# Nanobody design against a cyanobacterial CsgD-family regulator

The binder covers a mostly helical surface, with adjoining loops, where nonpolar and aromatic side chains lie among charged ones. The surface belongs to a CsgD-family DNA-binding transcriptional regulator from Cyanobacteriota, and the sequence used may be a single domain of that protein.

Target sequence: MRLLDLEGFEVPCLLVTIENQYESVKNVALTEVKKFDLTRREAEIWFLYRSNYSYKEIATKLYITINTVKKHMKNIHTKRQAKMSYD

The binder is a nanobody (VHH) of 126 residues.

Starting sequence: QVQLVESGGGLVQAGGSLRLSCAASGNTDGLSIMGWYRQTPGSQRELVATIRRFFTIPAGNTNYVDSVKGRFTISGDNAKNTVYLQMSSLKPEDTAVYYCNLNQLDIYRGREYNYWGQGTQVTVSS

Residues are numbered sequentially along each chain, without an antibody numbering scheme. All structures and outcomes here are predictions from a structural model, plausible but never checked by experiment. Each variant is made from the working design, the best one so far, and compared with it. Replacements are always in the binder.

## Across the CDR loops

The starting design has no reliably modelled position on the target. The first variant combines L31W in CDR1, F54D in CDR2 and R109D in CDR3, and is predicted to impair binding. It adds a bulky ring and two acidic side chains, but its placement is just as uncertain, so no contact explains the loss.

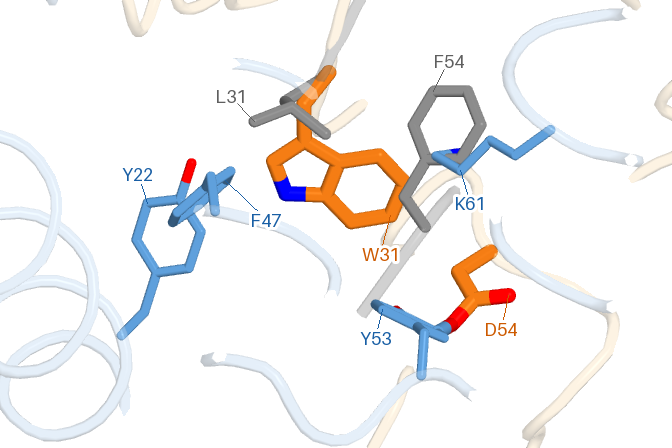
Binder replacements F54D and L31W with target Y22, F47, Y53 and K61, the earlier binder superposed on the new pose; old side chains are gray, new ones orange and target residues blue. Only one of the repeated predictions is pictured each time, with dashes for its possible hydrogen bonds; some don't hold up in repeat predictions, and the text doesn't count them.

With Y108N in CDR3, the modelled interaction gets weaker. Asparagine offers much less surface than tyrosine, although without a dependable structure for either design, the importance of that surface is only a guess.

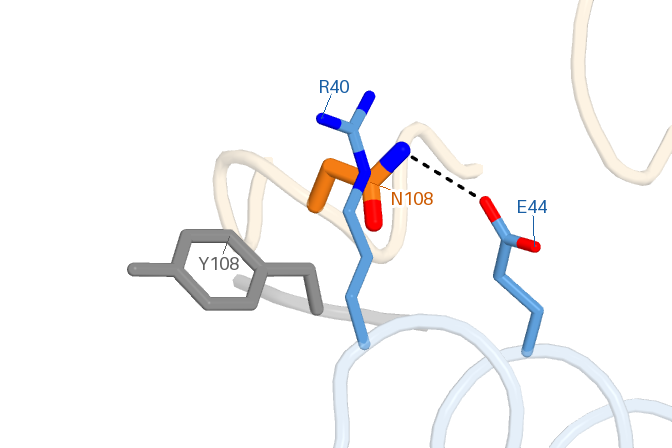
Y108N with target R40 and E44, the earlier binder superposed on the new pose.

The combination of L31I in CDR1 with I107F and R109H in CDR3 is predicted to be damaging. It reshapes two hydrophobic side chains and largely removes a positive charge. The binder still has no settled position, and the three effects cannot be separated.

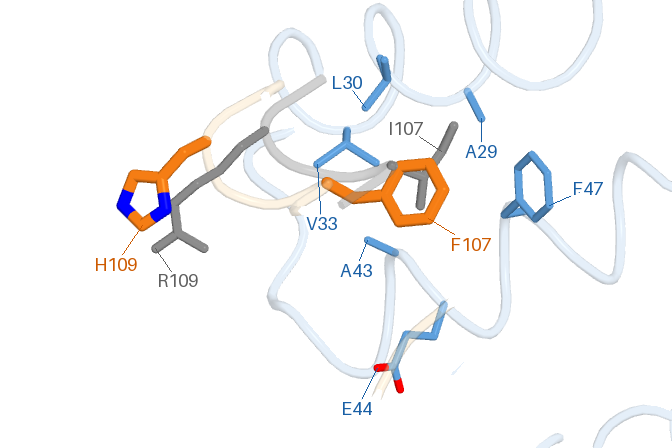
I107F and R109H with target A29, L30, V33, A43, E44 and F47, the earlier binder superposed on the new pose.

Pairing R52Y in CDR2 with Y108L in CDR3 is predicted to impair binding. One loop gains an aromatic ring and the other loses one, with no trustworthy contacts to interpret. The starting sequence remains the working design.

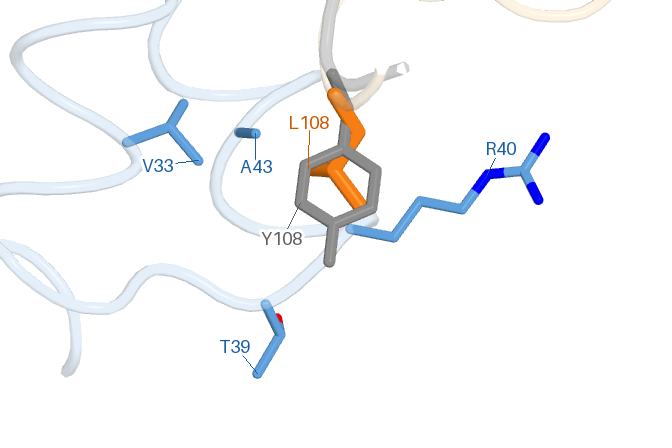
Y108L with target V33, T39, R40 and A43, the earlier binder superposed on the new pose.

## The CDR2 loop

T50N and T56K, both in CDR2, are together predicted to improve binding, and the nanobody now takes up a defined position. Binder K56 forms a salt bridge with target E57, lies against target N52 and Y53, and makes backbone hydrogen bonds with target S51 and N52. Binder N50 only grazes target E19. Lysine has the reach and charge to pair with a glutamate, which threonine lacks, so it is the likelier contributor, though neither replacement is tested alone. Both enter the working design.

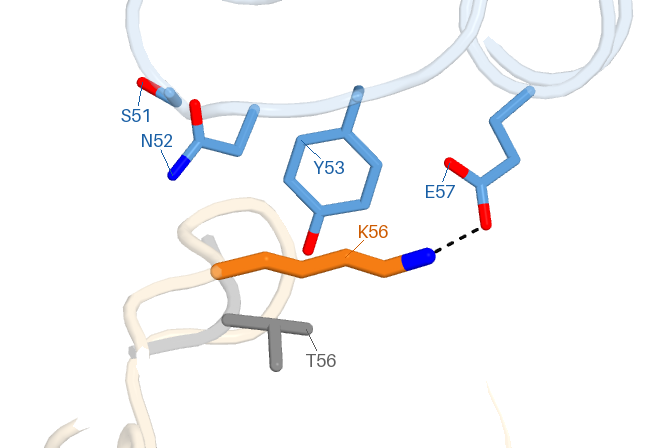
T56K with target S51, N52, Y53 and E57.

R52L, in the same loop, makes the modelled interaction weaker. Binder R52 forms a salt bridge with target E19 and rests against target Y22, whereas with leucine the placement becomes uncertain again. In this version of the loop, nothing seems to make up for the lost charge pair, and the arginine stays.

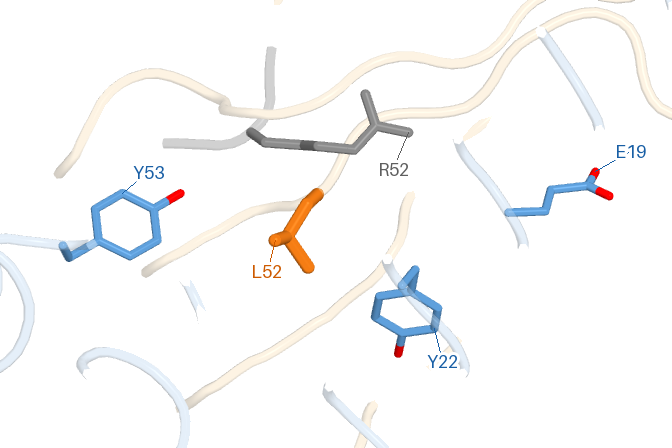
R52L with target E19, Y22 and Y53.

## CDR3 and CDR1 on the target helices

A variant carrying L31Q in CDR1 with I107F and E112W in CDR3 is predicted to be severely damaging. In the working design, binder L31 touches target F47 and L48, binder I107 nestles among target A29, L30, A43, E44 and F47, and binder E112 pairs with target K26. The variant has no stable placement. Making a hydrophobic contact polar, crowding a snug site or removing a salt bridge could each be responsible.

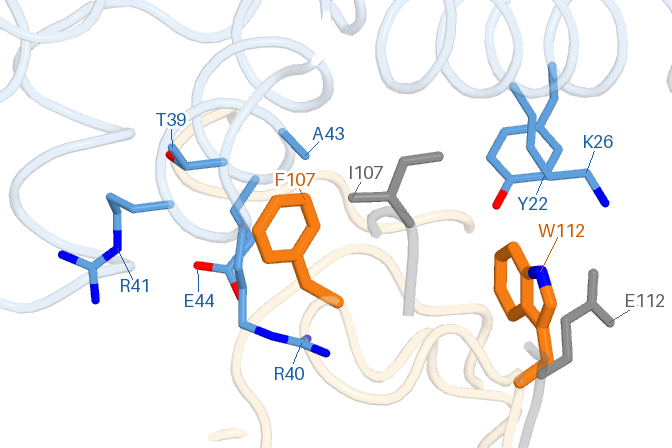
I107F and E112W with target Y22, K26, T39, R40, R41, A43 and E44, the variant superposed on the earlier design's pose.

Y108K in CDR3 is predicted to impair binding sharply. The binder's tyrosine lies across target T39, R40 and A43, and with lysine the model no longer settles on a binding mode. A flat ring can rest against the long side chain of an arginine, while lysine probably covers less surface and brings a like charge near target R40.

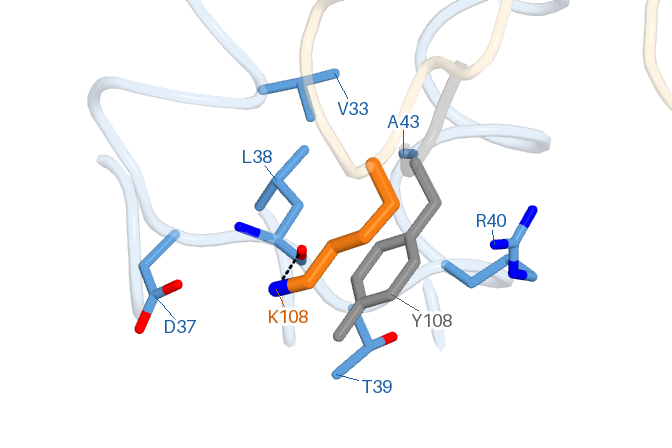
Y108K with target V33, D37, L38, T39, R40 and A43.

Two positions further along CDR3, G110W makes the modelled interaction much weaker. The binder's glycine only brushes target L30, yet the tryptophan variant loses its defined position. There may be no room for a large ring, or the loop may need a backbone conformation that glycine adopts most easily.

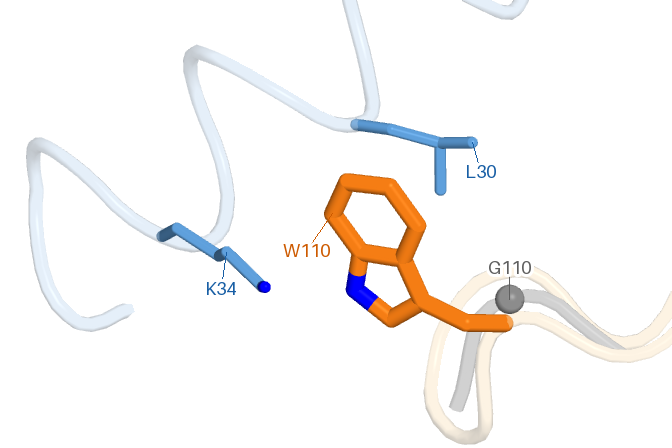
G110W with target L30 and K34.

Y108R is predicted to be highly damaging. The binder again loses the ring that covers target T39, R40 and A43, and its placement becomes unreliable. Arginine has a flat end group, but shares the charge of target R40. Together with the asparagine and lysine results, this suggests that the site prefers a broad, uncharged side chain. The working design still carries only T50N and T56K.

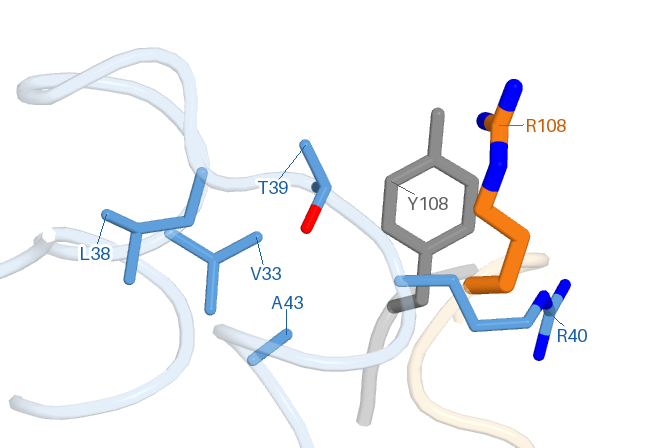
Y108R with target V33, L38, T39, R40 and A43, the variant superposed on the earlier design's pose.

## CDR1, CDR2 and the CDR3 turn

D29A in CDR1 combined with F55V in CDR2 is predicted to be tolerated, with essentially no change in binding. Binder position 29 has no persistent target contact in either form. Binder F55 touches target Q21, Y22, V25 and S51, while the smaller valine touches target Y22 and F47 and keeps the backbone hydrogen bond to target Y53. One set of contacts appears to substitute for another, and the pair is not adopted.

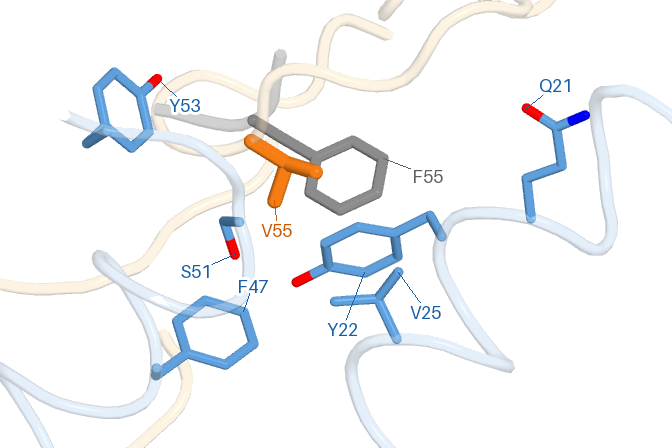
F55V with target Q21, Y22, V25, F47, S51 and Y53.

T28A in CDR1 leaves the modelled interaction about as strong as before. The binder gives up a glancing contact with target K61, and its neighboring D29 comes to rest against target Y63. The threonine appears to contribute little, and the working design is unchanged.

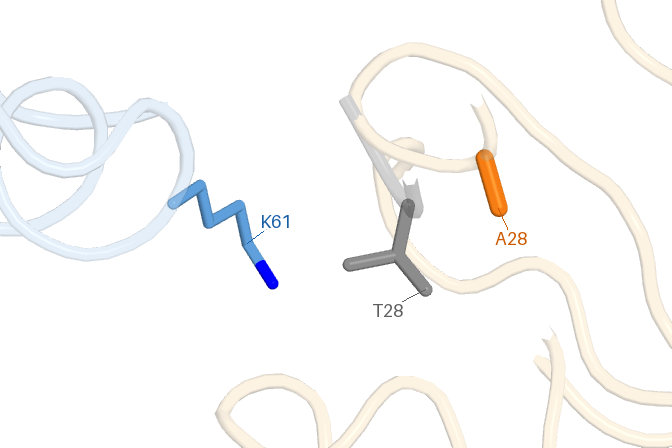
T28A with target K61.

R52D and K56H in CDR2, together with G110S in CDR3, are predicted to impair binding severely. The variant cannot be placed with confidence. Aspartate would put a negative charge where binder R52 pairs with target E19, and histidine is shorter and mostly neutral where binder K56 pairs with target E57. Serine may also constrain the glycine turn, so no single cause can be assigned.

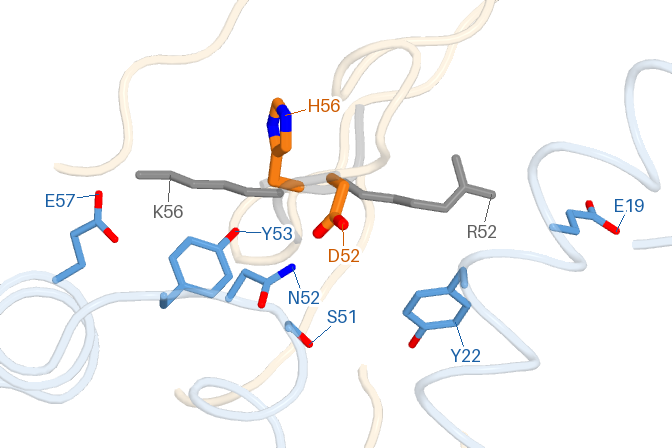
K56H and R52D with target E19, Y22, S51, N52, Y53 and E57.

Making R52L, F54Y and F55V at once in CDR2 is predicted to be advantageous. The nanobody shifts on the target. Binder L52 gives up the salt bridge with target E19 and lies against target I18 and Y22. Binder Y54 keeps the contact with target K61 but loses those with target Y53, and binder V55 sits on target V25.

The shift reaches the other loops. Binder L31 gains contacts with target Y22, V25 and K26, while binder L105 leaves target F47 and binder I107 leaves target L30. R52L alone is unfavorable in the model, and F55V with D29A is neutral, so the gain plausibly comes from the loop fitting differently as a whole. All three replacements are carried forward.

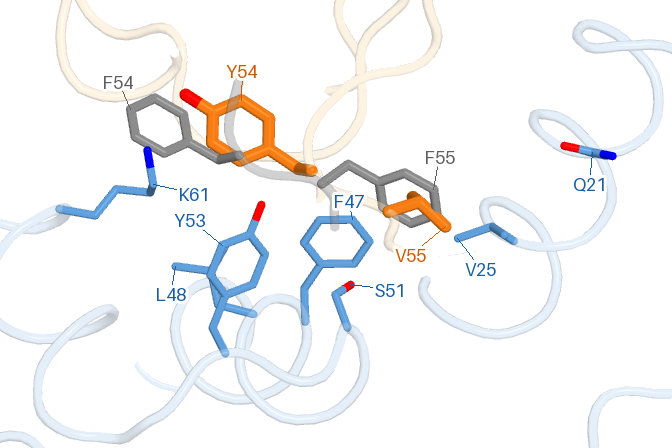
F55V and F54Y with target Q21, V25, F47, L48, S51, Y53 and K61.

With G110Q in CDR3, the modelled interaction gets far weaker. The glycine's light touch on target L30 gives way to an uncertain placement of the whole binder. Tryptophan and glutamine differ greatly in chemistry, so their shared outcome points to a need for glycine's small size or backbone freedom. The glycine is retained.

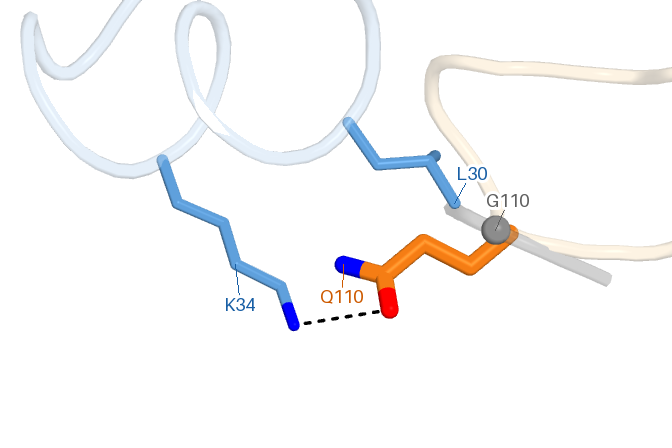
G110Q with target L30 and K34.

## Charged and polar positions in CDR1 and CDR3

D29A on its own in CDR1 is predicted to improve binding. In the shifted arrangement, binder D29 touches target L62 and sits close to the like-charged target E44. Alanine removes that charge and contacts target L48. Relief of repulsion is a likely explanation, and would fit the earlier neutral result, where the aspartate has no lasting target contact.

Other contacts adjust as well. Binder Y54 moves from target K61 to V25, and framework residue N81 gains a hydrogen bond to target K61. On the other hand, binder R53 approaches that same positive lysine, binder K56 loses its hydrogen bond to target N52, and binder I57 leaves target Q21. D29A joins the working design.

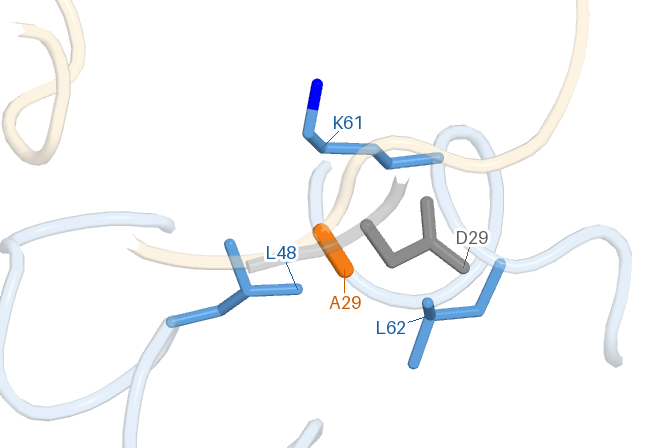
D29A with target L48, K61 and L62.

R109S in CDR3 makes the modelled interaction stronger. Binder R109 lies near target R40, putting two positive charges together, whereas the small, neutral serine makes only slight contact with it. The benefit probably comes from removing repulsion. The earlier aspartate and histidine at this position say little, since both accompany other replacements in a binder with no settled position. The serine is kept.

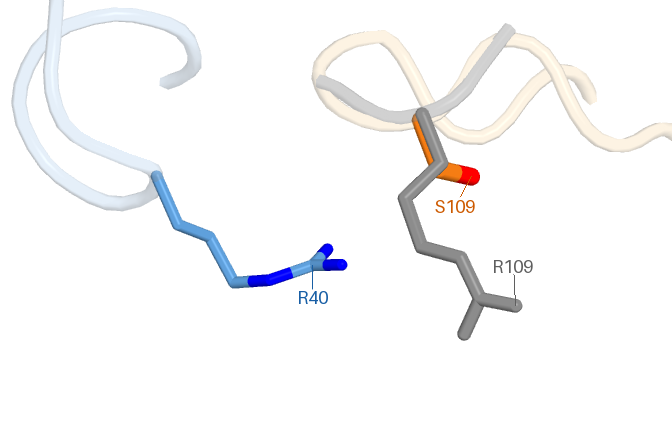
R109S with target R40.

L31Q in CDR1 paired with E112D in CDR3 is predicted to be strongly damaging. The nanobody shifts again. Binder L31 lies against target Y22, V25, K26 and F47, but glutamine retains only F47 and adds target L48. The shorter D112 keeps the salt bridge to target K26 and no longer sits near the like-charged target E23, but loses the glutamate's hydrogen bond and close contact with target Y22.

CDR2 also rearranges, losing contacts with target Q21, V25 and E57 and gaining others with target N52, Y53 and K61. Both replaced positions let go of target Y22, which may explain the drop, though their shares are unknown. Neither replacement is kept.

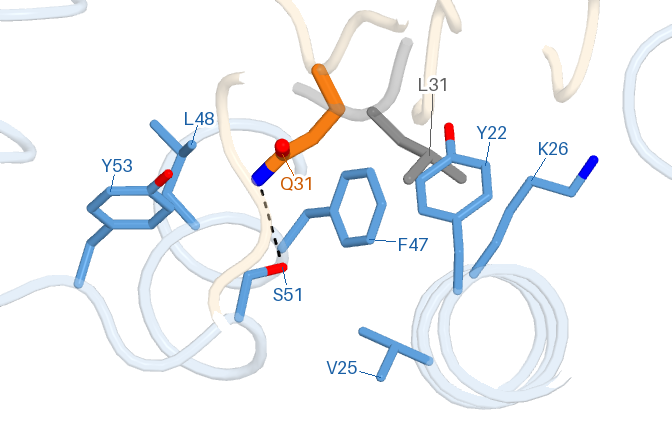
L31Q with target Y22, V25, K26, F47, L48, S51 and Y53.

## The whole interface

The best design carries D29A, T50N, R52L, F54Y, F55V, T56K and R109S. It is predicted to bind far better than the starting design, and its interface is modelled with confidence.

Final sequence: QVQLVESGGGLVQAGGSLRLSCAASGNTAGLSIMGWYRQTPGSQRELVANILRYVKIPAGNTNYVDSVKGRFTISGDNAKNTVYLQMSSLKPEDTAVYYCNLNQLDIYSGREYNYWGQGTQVTVSS

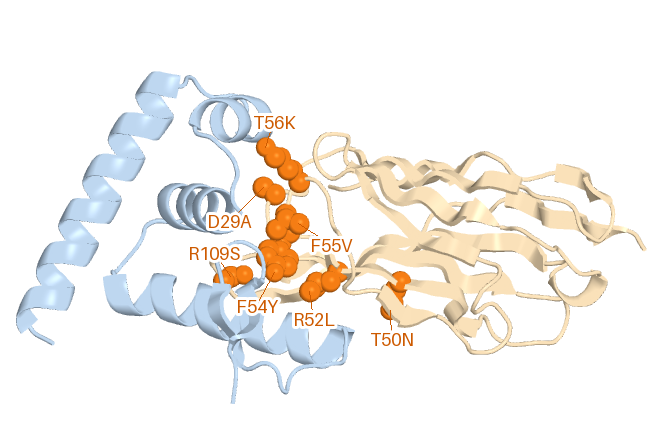
The final complex, with the target pale blue, the binder pale orange and side chains that differ from the start shown as orange spheres.

## What this target wants from a binder

The predictions favor hydrophobic cover over target I18, Y22, V25 and F47, supplied by binder L31, I33, L52 and Y54, with L52 favored only alongside the other CDR2 replacements. In CDR3, they favor the branched I107 among target A29, A43, E44 and F47, the aromatic Y108 across target V33, T39, R40 and A43, and glycine at binder position 110.

Around these contacts, the modelled complex pairs opposite charges: binder K56 with target E57, binder D106 with target R40, and binder E112 with target K26. That glutamate also reaches target Y22. Framework asparagines add hydrogen bonds to target Q21 and K61.

Small, neutral side chains are favored at binder positions 29 and 109, where the original residues face like charges on target E44 and R40. The predictions argue against positive charge at binder position 108 and larger side chains at 110. With less certainty, because these replacements appear only in combinations, they also disfavor glutamine at 31, phenylalanine at 107 and loss of the glutamate at 112.